The target was an ABC transporter domain-containing protein.

Target sequence: MHKLETKNVSMSFEEGKIIDQISIHVEKGELVSLLGLSGSGKTTLFNCIAGIYHPQEGQVLLDGQEVTGQTGHLSYMLQKDLMLPHYTIEENVALPLLIRGEKKKTAIARVQPYFPDFGLEGTQKKYPHQLSGGMRQRAALLRTYMFSDNVALLDEPFSALDTITKGAIHKWYLDVMKQIQLTTVFITHDIDEAILLSDRIYLMTGKPGVIENEIKIAPPREERVDFNLTEEFLEYKRQIIEILRL

Starting minibinder: DKERNIELSRELHGLIKRLESLPEAIEKFMIFRFDGDWVAIASDMNGNVTEIRSADLEEFVREIREYLREQ

The predicted pose of the binder on its target:
């Protein structure tokens, strides 16, 4: 039984069909990427999985139970740079608890234990503009963790970061995910990022978007020290480039 | 019903695109599904935070449309 599954999900809008017959599966504790070019329908698929949209065709299953067009606690769509600028970091992180109706003092107290683990100690009373881009993304990921009790959906969470900052946050993310073992679906257009972070990669291509291929990344995530400098990494990268026709 | 919810999802998609086109009025917004509800959180340039939440998609779409009209 898969943790998360789509079966033949399709969706169209006024501009036409965006995704066609998408079937993916994710196992408990697995990190799976959706990798594709901009405009391949990855965000539309996420909205169908999250139950924001009801898809025109197909099913979404969580723990083997159909949740198509429904679902609570399944996911939170993490858009790039979604920190509320007038809230402190601890208020942003606590937002899921506040929305659920918890009193502010209680919600803020409940998020405190995670700050050291996410490398955010000392940032609680700061505002988003007082943090580097990497630190803001760490806070956004902690907030996503507070939303999710099943599966996290991450929509291009690192796309706004420069190359040096990206490398550091990738290492940090692998360390955090080792600890919390969160089932994750991760949208990216960055080939290196997909190979570095994922257990499996789904390649989305075409208009309408379809799943072209699936690639399993053999080294366990904890064994990927300097993986981007290896021949194995380059072989995955060449394979992906050929499939995406870049 | 299913057909109606599909149509409402298409309308919501259009409203999201309109929200994205108003950066001077709406500094940040997010839309998600939580505890069975559709939820939208919007922050304007003055720091006012508006929450729109409904278990009914038709009501949610209507409230988003009204919020846009007020901007």
């Amino acid at each position: 039984m898969h943790k998360l599954e789509t079966k033949n999900v399709s969706m169209s809008f006024e501009e036409g069909k965006i995704i066609d017959q998408i079937s993916i599966h994710v196992e408990k504790g697995e990190l799976v990427s959706l990798l594709g070019l901009s405009g391949s329908g990855k965000t539309t698929l996420f909205n169908c999985i999250a139950g924001i949209y009801h898809p025109q065709e197909g099913q979404v299953l969580l723990d083997g139970q159909e949740v198509t067009g429904q679902t609570g606690h399944l996911s939170y769509m993490l858009q790039k740079d979604l920190m509320l600028p007038h809230y402190t970091i601890e208020e942003n992180v606590a937002l899921p608890l506040l929305i659920r109706g918890e009193k502010k003092k209680t919600a803020i107290a409940r998020v405190q234990p995670y700050f050291p683990d996410f490398g955010l100690e000392g940032t609680q009373k700061k505002y988003p503009h007082q943090l580097s881009g990497g630190m803001r993304q760490r806070a956004a990921l902690l907030r996503t963790y507070m939303f999710s009790d099943n599966v996290a959906l991450l929509d291009e969470p690192f796309s706004a970061l420069d190359t040096i900052t990206k490398g550091a946050i990738h290492k940090w993310y692998l360390d955090v995910m080792k600890q919390i073992q969160l089932t994750t679906v991760f949208i990216t257009h960055d080939i290196d990022e997909a190979i570095l972070l994922s257990d499996r990669i789904y390649l989305m291509t075409g208009k309408p978007g379809v799943i072209e291929n699936e690639i399993k990344i053999a080294p366990p995530r904890e064994e990927r020290v300097d993986f981007n400098l290896t021949e194995e990494f380059l072989e995955y990268k060449r394979q992906i480039i050929e499939i995406l026709r870049l | 019903d299913k057909e109606r919810n599909i149509e409402l999802s298409r309308e919501l998609h259009g409203l999201i695109k309109r929200l994205e086109s108003l950066p001077e009025a709406i500094e940040k917004f997010m839309i998600f599904r939580f505890d069975g509800d559709w939820v939208a959180i919007a922050s304007d340039m003055n720091g006012n935070v508006t929450e729109i939440r409904s278990a009914d998609l038709e009501e949610f779409v209507r409230e988003i449309r009204e919020y846009l009209r007020e901007q």

Every structure and outcome described here was computed, and none was confirmed by experiment.

The first trial, I6T with D35H, was predicted to bind far more weakly than the starting design, the initial reference. In the binder's first helix, I6 had rested against target H54, P55 and Q56; threonine touched target M11 and Q56 and hydrogen-bonded to the H54 and P55 backbone. The binder's loop residue D35 had formed a salt bridge with target R100, which histidine reduced to a hydrogen bond. Losing the charge pair may have contributed.

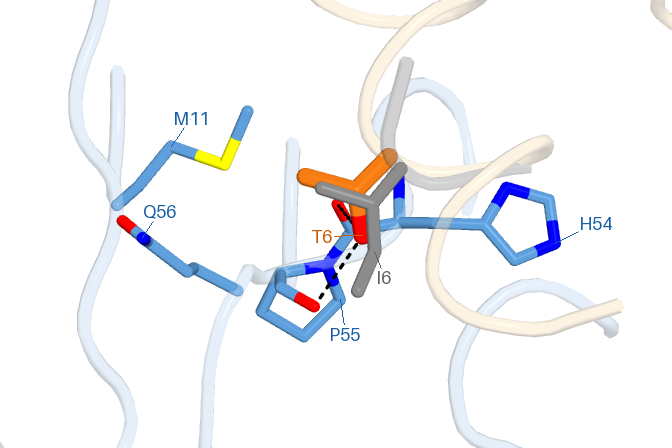
I6T beside target M11, H54, P55 and Q56, with the old side chain gray, the new one orange and target residues blue. In every panel, a dashed line is a polar contact in that particular model; the text follows the consensus of the predictions, so the two can differ.

S9W with H13K, both in the first helix, brought a large predicted loss. Binder S9 had hydrogen-bonded to the backbone of target H54, while H13 lay against target F13 and Y53 and bonded to E15 and Y53. The variant could not be placed reliably. Tryptophan may have crowded the serine's site, and lysine lacks histidine's flat, polar ring.

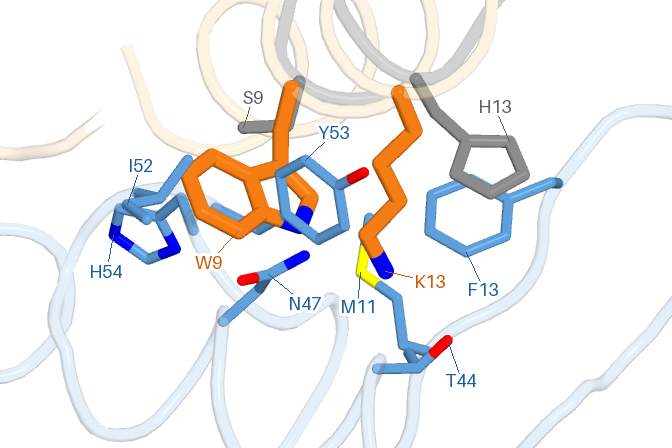
S9W and H13K laid onto the reference pose, near target F13, Y53 and H54.

The calculation disfavored I6A with K28A. Alanine at binder position 6 reached only target Q56, giving up H54 and P55. In the first strand, K28 had leaned on target P85, whereas alanine touched L84. The shorter side chains probably covered less of the target.

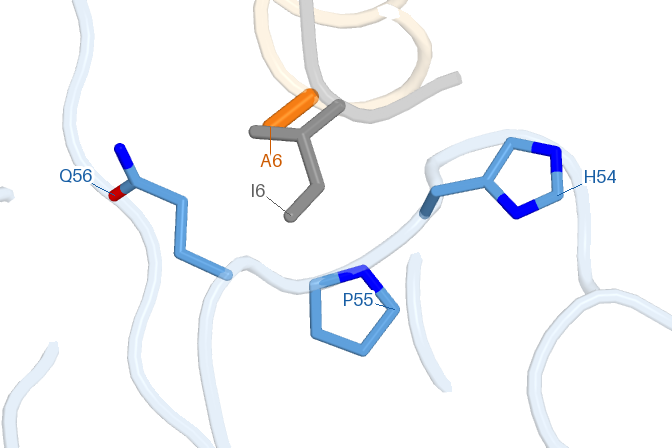
I6A beside target H54, P55 and Q56.

K2Q with K17N, in the first helix, was predicted to bind more weakly. Glutamine kept the contact with target H54, and asparagine lost only a glancing approach to target E15. These contacts explained little, though removing a positive charge near that glutamate may have mattered.

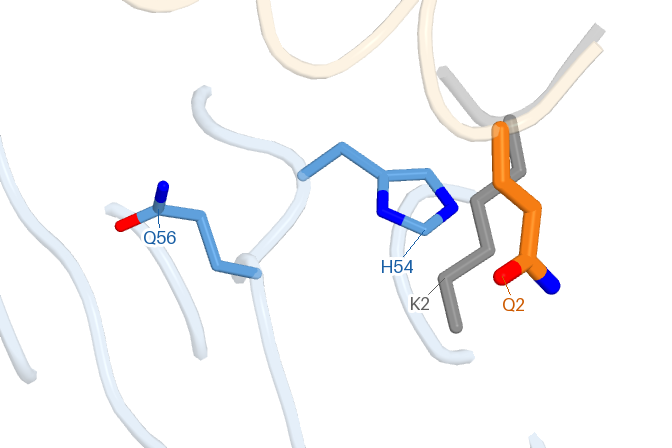
K2Q near target H54 and Q56.

Pairing N5E with F34L gave a predicted loss. Binder position 5, in the first helix, stayed against target H54. In the first strand, leucine retained phenylalanine's contacts with target I99, R100 and F147 but missed P96. Binder W38 also lost its hold on target I52, so the cause may have lain beyond the replaced residues.

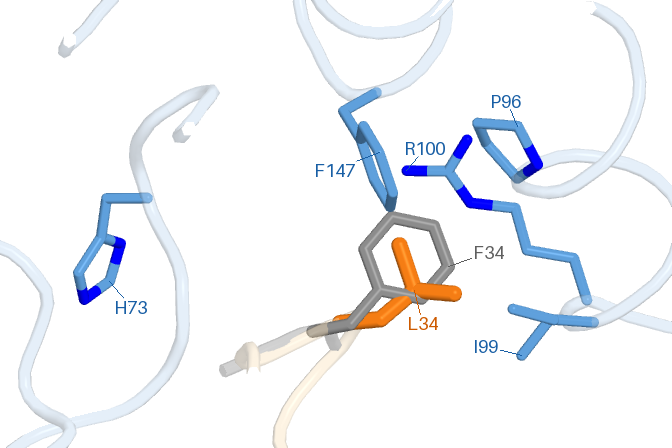
F34L among target P96, I99, R100 and F147.

The first-strand replacements F29N and M30Y were strongly disfavored by the calculation. Binder F29 had only grazed target L82, but M30 had nestled among target L82, L84 and L95. No dependable complex emerged. A rigid, polar-tipped tyrosine may have suited that leucine patch less than flexible methionine did.

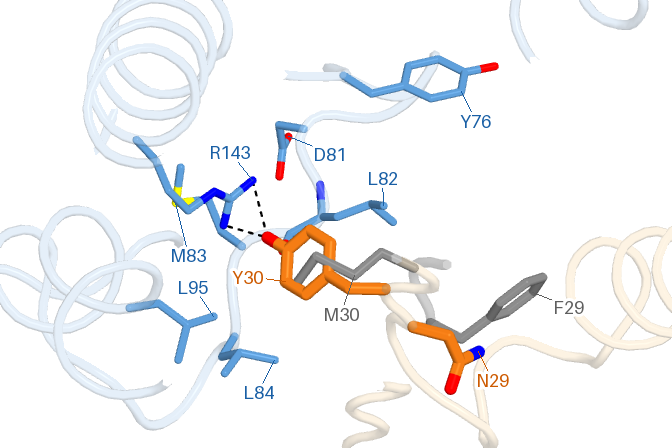
M30Y and F29N near target L82, L84 and L95.

With K28I and I64V, the design was predicted to bind far more weakly. Binder K28 had touched target P85, while I64, in the second helix, had no lasting target contact. The variant's position was uncertain, leaving it open whether the interface or the binder's own packing had suffered.

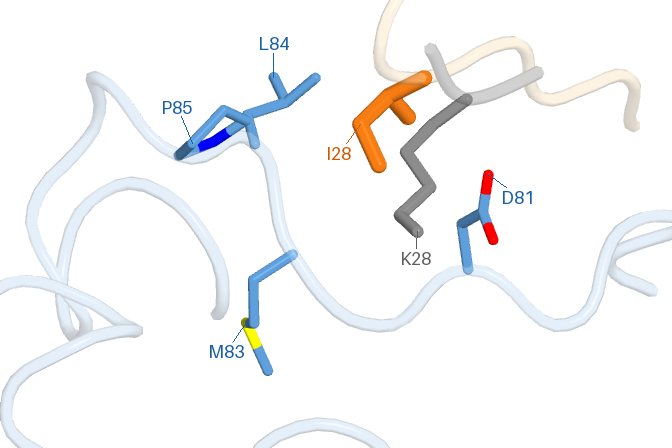
K28I beside target M83, L84 and P85.

M30I with I31Q produced a large predicted loss. Binder M30 had occupied the target's leucine patch, and its strand neighbor I31 had brushed target I52. The new contacts could not be read with confidence. Isoleucine's branched shape or glutamine's polarity may have disturbed how the strand sat.

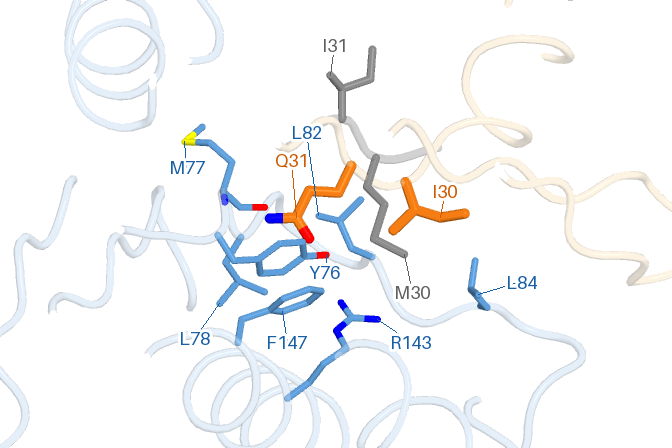
M30I and I31Q laid onto the reference pose, near target Y76, L78, L82 and L84.

The calculation strongly disfavored H13N with R33P. Binder H13 had engaged target F13, E15 and Y53. In the first strand, R33 had hydrogen-bonded to the backbone of target G51 and G69 and lain along Q70 and T71. No reliable arrangement was found, but proline cannot donate those bonds and tends to disrupt strands, while asparagine offers less packing surface than histidine.

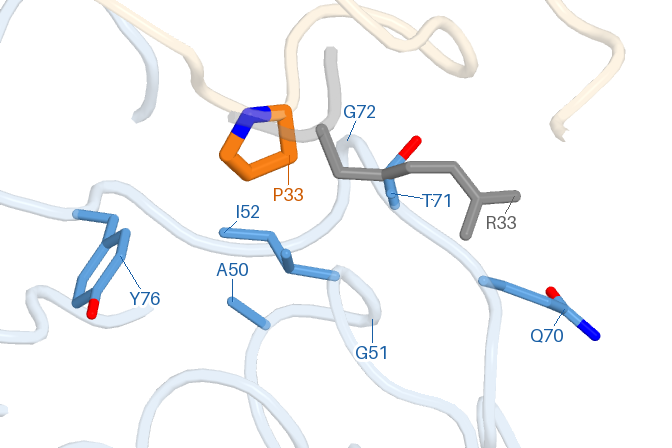
R33P near target G51, Q70 and T71.

M30L with R33E was predicted to bind much more weakly, and the binder's placement was unresolved. Backbone carbonyls, the likely partners of binder R33 at target G51 and G69, suit a positive hydrogen-bond donor better than glutamate. Leucine kept binder position 30 hydrophobic but changed its shape, so either replacement could have been responsible.

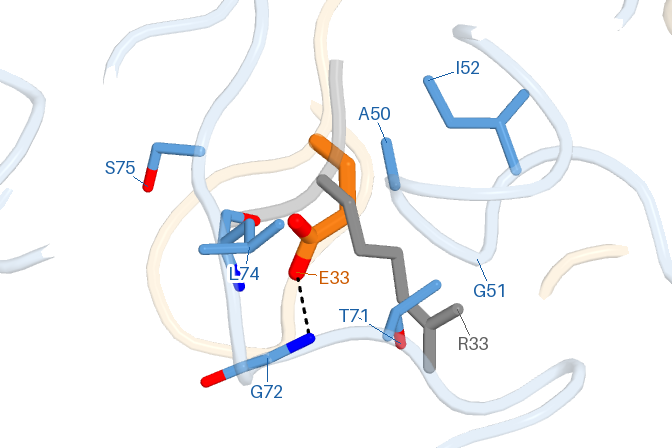
R33E near target G51, I52 and T71.

Combining W38E with V49M led to a large predicted loss. In the binder's second strand, W38 had pressed against target I52 and bonded to its backbone; in the third, V49 had touched target Y87. The variant gave no trustworthy complex. A charge beside the target's hydrophobic I52 was one plausible cost.

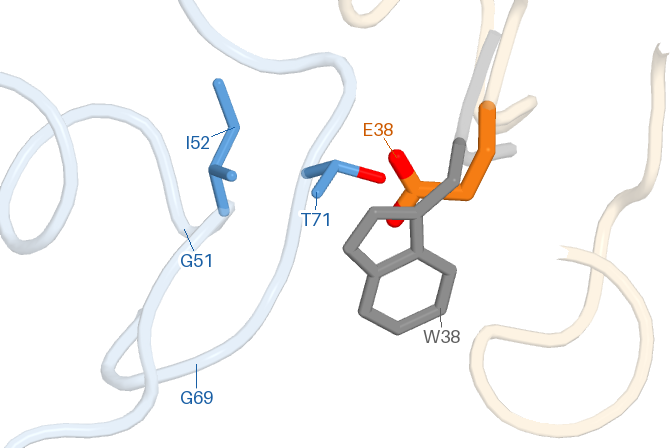
W38E beside target G51, I52, G69 and T71.

W38L with L57R was predicted to bind more tightly and became the reference. Leucine at binder position 38 stayed against target I52, though without tryptophan's hydrogen bond. In the second helix, L57 had made no lasting target contact, whereas arginine bonded to the backbone of target G51, I52 and G69. Binder R33 gave up its own bond to G69. The new arginine's reach into this loop probably outweighed the lost bonds, although neither replacement was tested alone.

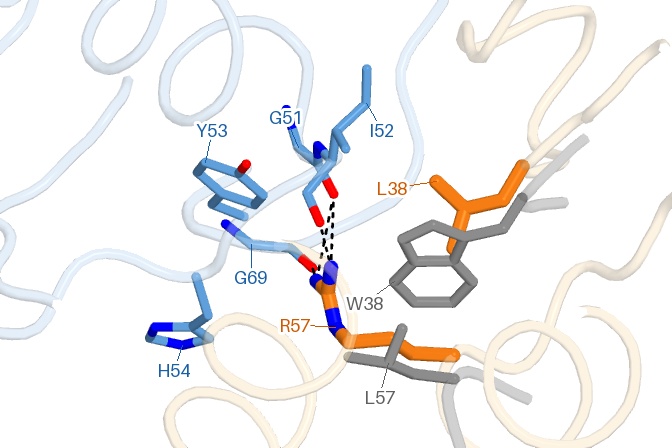
L57R and W38L near target G51, I52 and G69.

The calculation favored R10Q with F34L, and both were carried into the reference. In the first helix, glutamine preserved arginine's bond to the backbone of target S12 and its contact with F13, but dropped a bond to Q56. Binder L34 again missed target P96, while D35 gained packing against target R100. The contacts did not clearly explain the gain. F34L had earlier belonged to a disfavored pair, so its effect may have depended on the surrounding sequence.

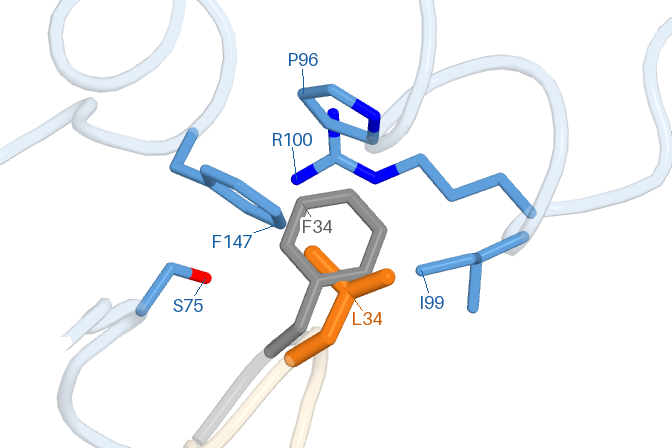
F34L beside target P96, I99, R100 and F147.

N5E with K28N yielded a predicted gain and became the reference. Binder position 5 remained against target H54. At position 28, asparagine traded lysine's contact with target P85 for packing on L82 and a hydrogen bond to the M83 backbone. Binder R33 regained its bond to target G69, while binder K17, E27 and V39 lost interactions with target E15, H86 and I99, respectively. A short amide able to bond to backbone may have offered what alanine and isoleucine could not, though N5E could have shared the credit.

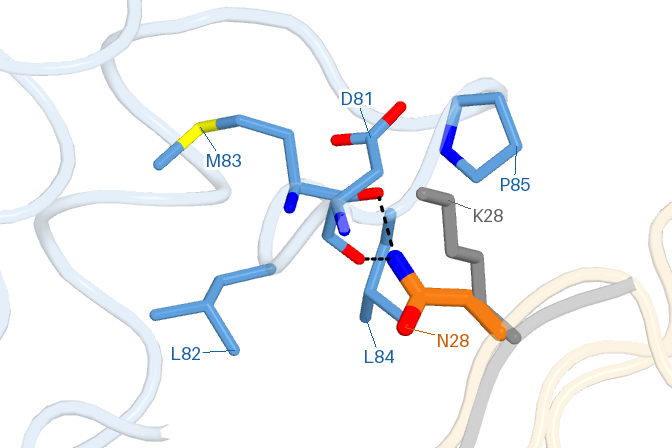
K28N beside target L82, M83 and P85.

L38V with R53I was strongly disfavored by the calculation. Valine, shorter than leucine, no longer held steady contact with target I52. In the binder's third strand, R53 had hydrogen-bonded to the backbone of target I99, which isoleucine merely skimmed. Binder R33 also shifted, losing its bond to target G69. Reduced reach at both replaced positions may have loosened the interface.

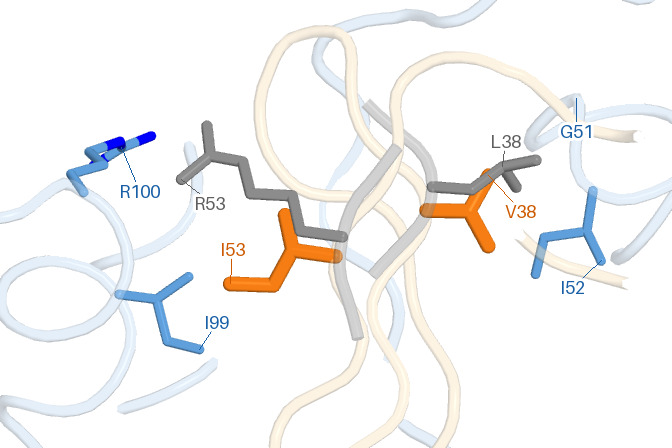
L38V and R53I near target I52, I99 and R100.

I6V with I41V left predicted binding essentially unchanged, and the reference was kept. Binder V6 retained target Q56 and added H54, while V41, in the second strand, retained target L84 but lost I99. Binder K2 gained a bond to the backbone of target Q56. These small changes may have offset one another.

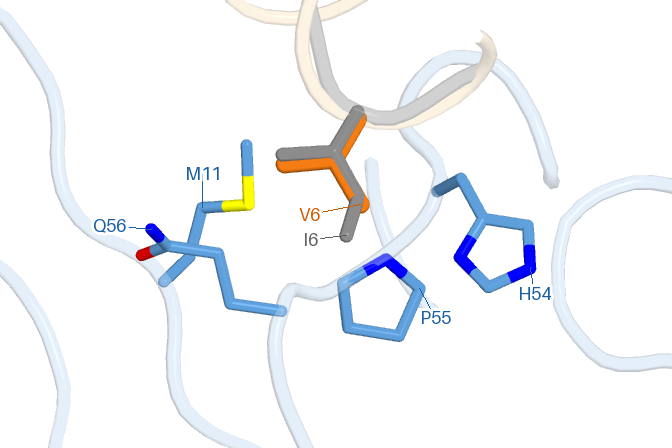
I6V beside target H54, P55 and Q56.

The best design overall carried N5E, R10Q, K28N, F34L, W38L and L57R. It was predicted to bind far more tightly than the starting design, with a confidently modelled interface.

Final sequence: DKEREIELSQELHGLIKRLESLPEAIENFMIFRLDGDLVAIASDMNGNVTEIRSADREEFVREIREYLREQ

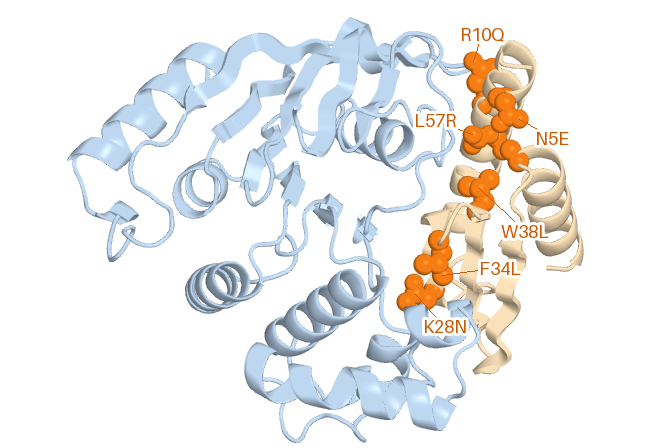
The whole final complex, with the target pale blue, the binder pale orange and side chains that differ from the start as orange spheres.

Because replacements always came in pairs, the needs of individual positions remained inferences. The predictions favored side chains that donated hydrogen bonds to the target's backbone: binder R33 and R57 at the loops bearing target G51 and G69, binder R53 at target I99, and binder N28 at target M83. Hydrophobic packing accompanied these bonds, with binder M30 on target L82, L38 on I52, and F32, L34 and I41 around I99. The favored designs also kept an acidic D35 opposite target R100, and a small S9 and ring-bearing H13 against target Y53.

Valine was tolerated at binder positions 6 and 41 together, as was glutamine at position 10 alongside F34L. The predictions disfavored pairs that put bulk at binder position 9, alanine or threonine at 6, or a short or charged residue at 38, along with every pair that replaced binder H13, M30, R33, D35 or R53.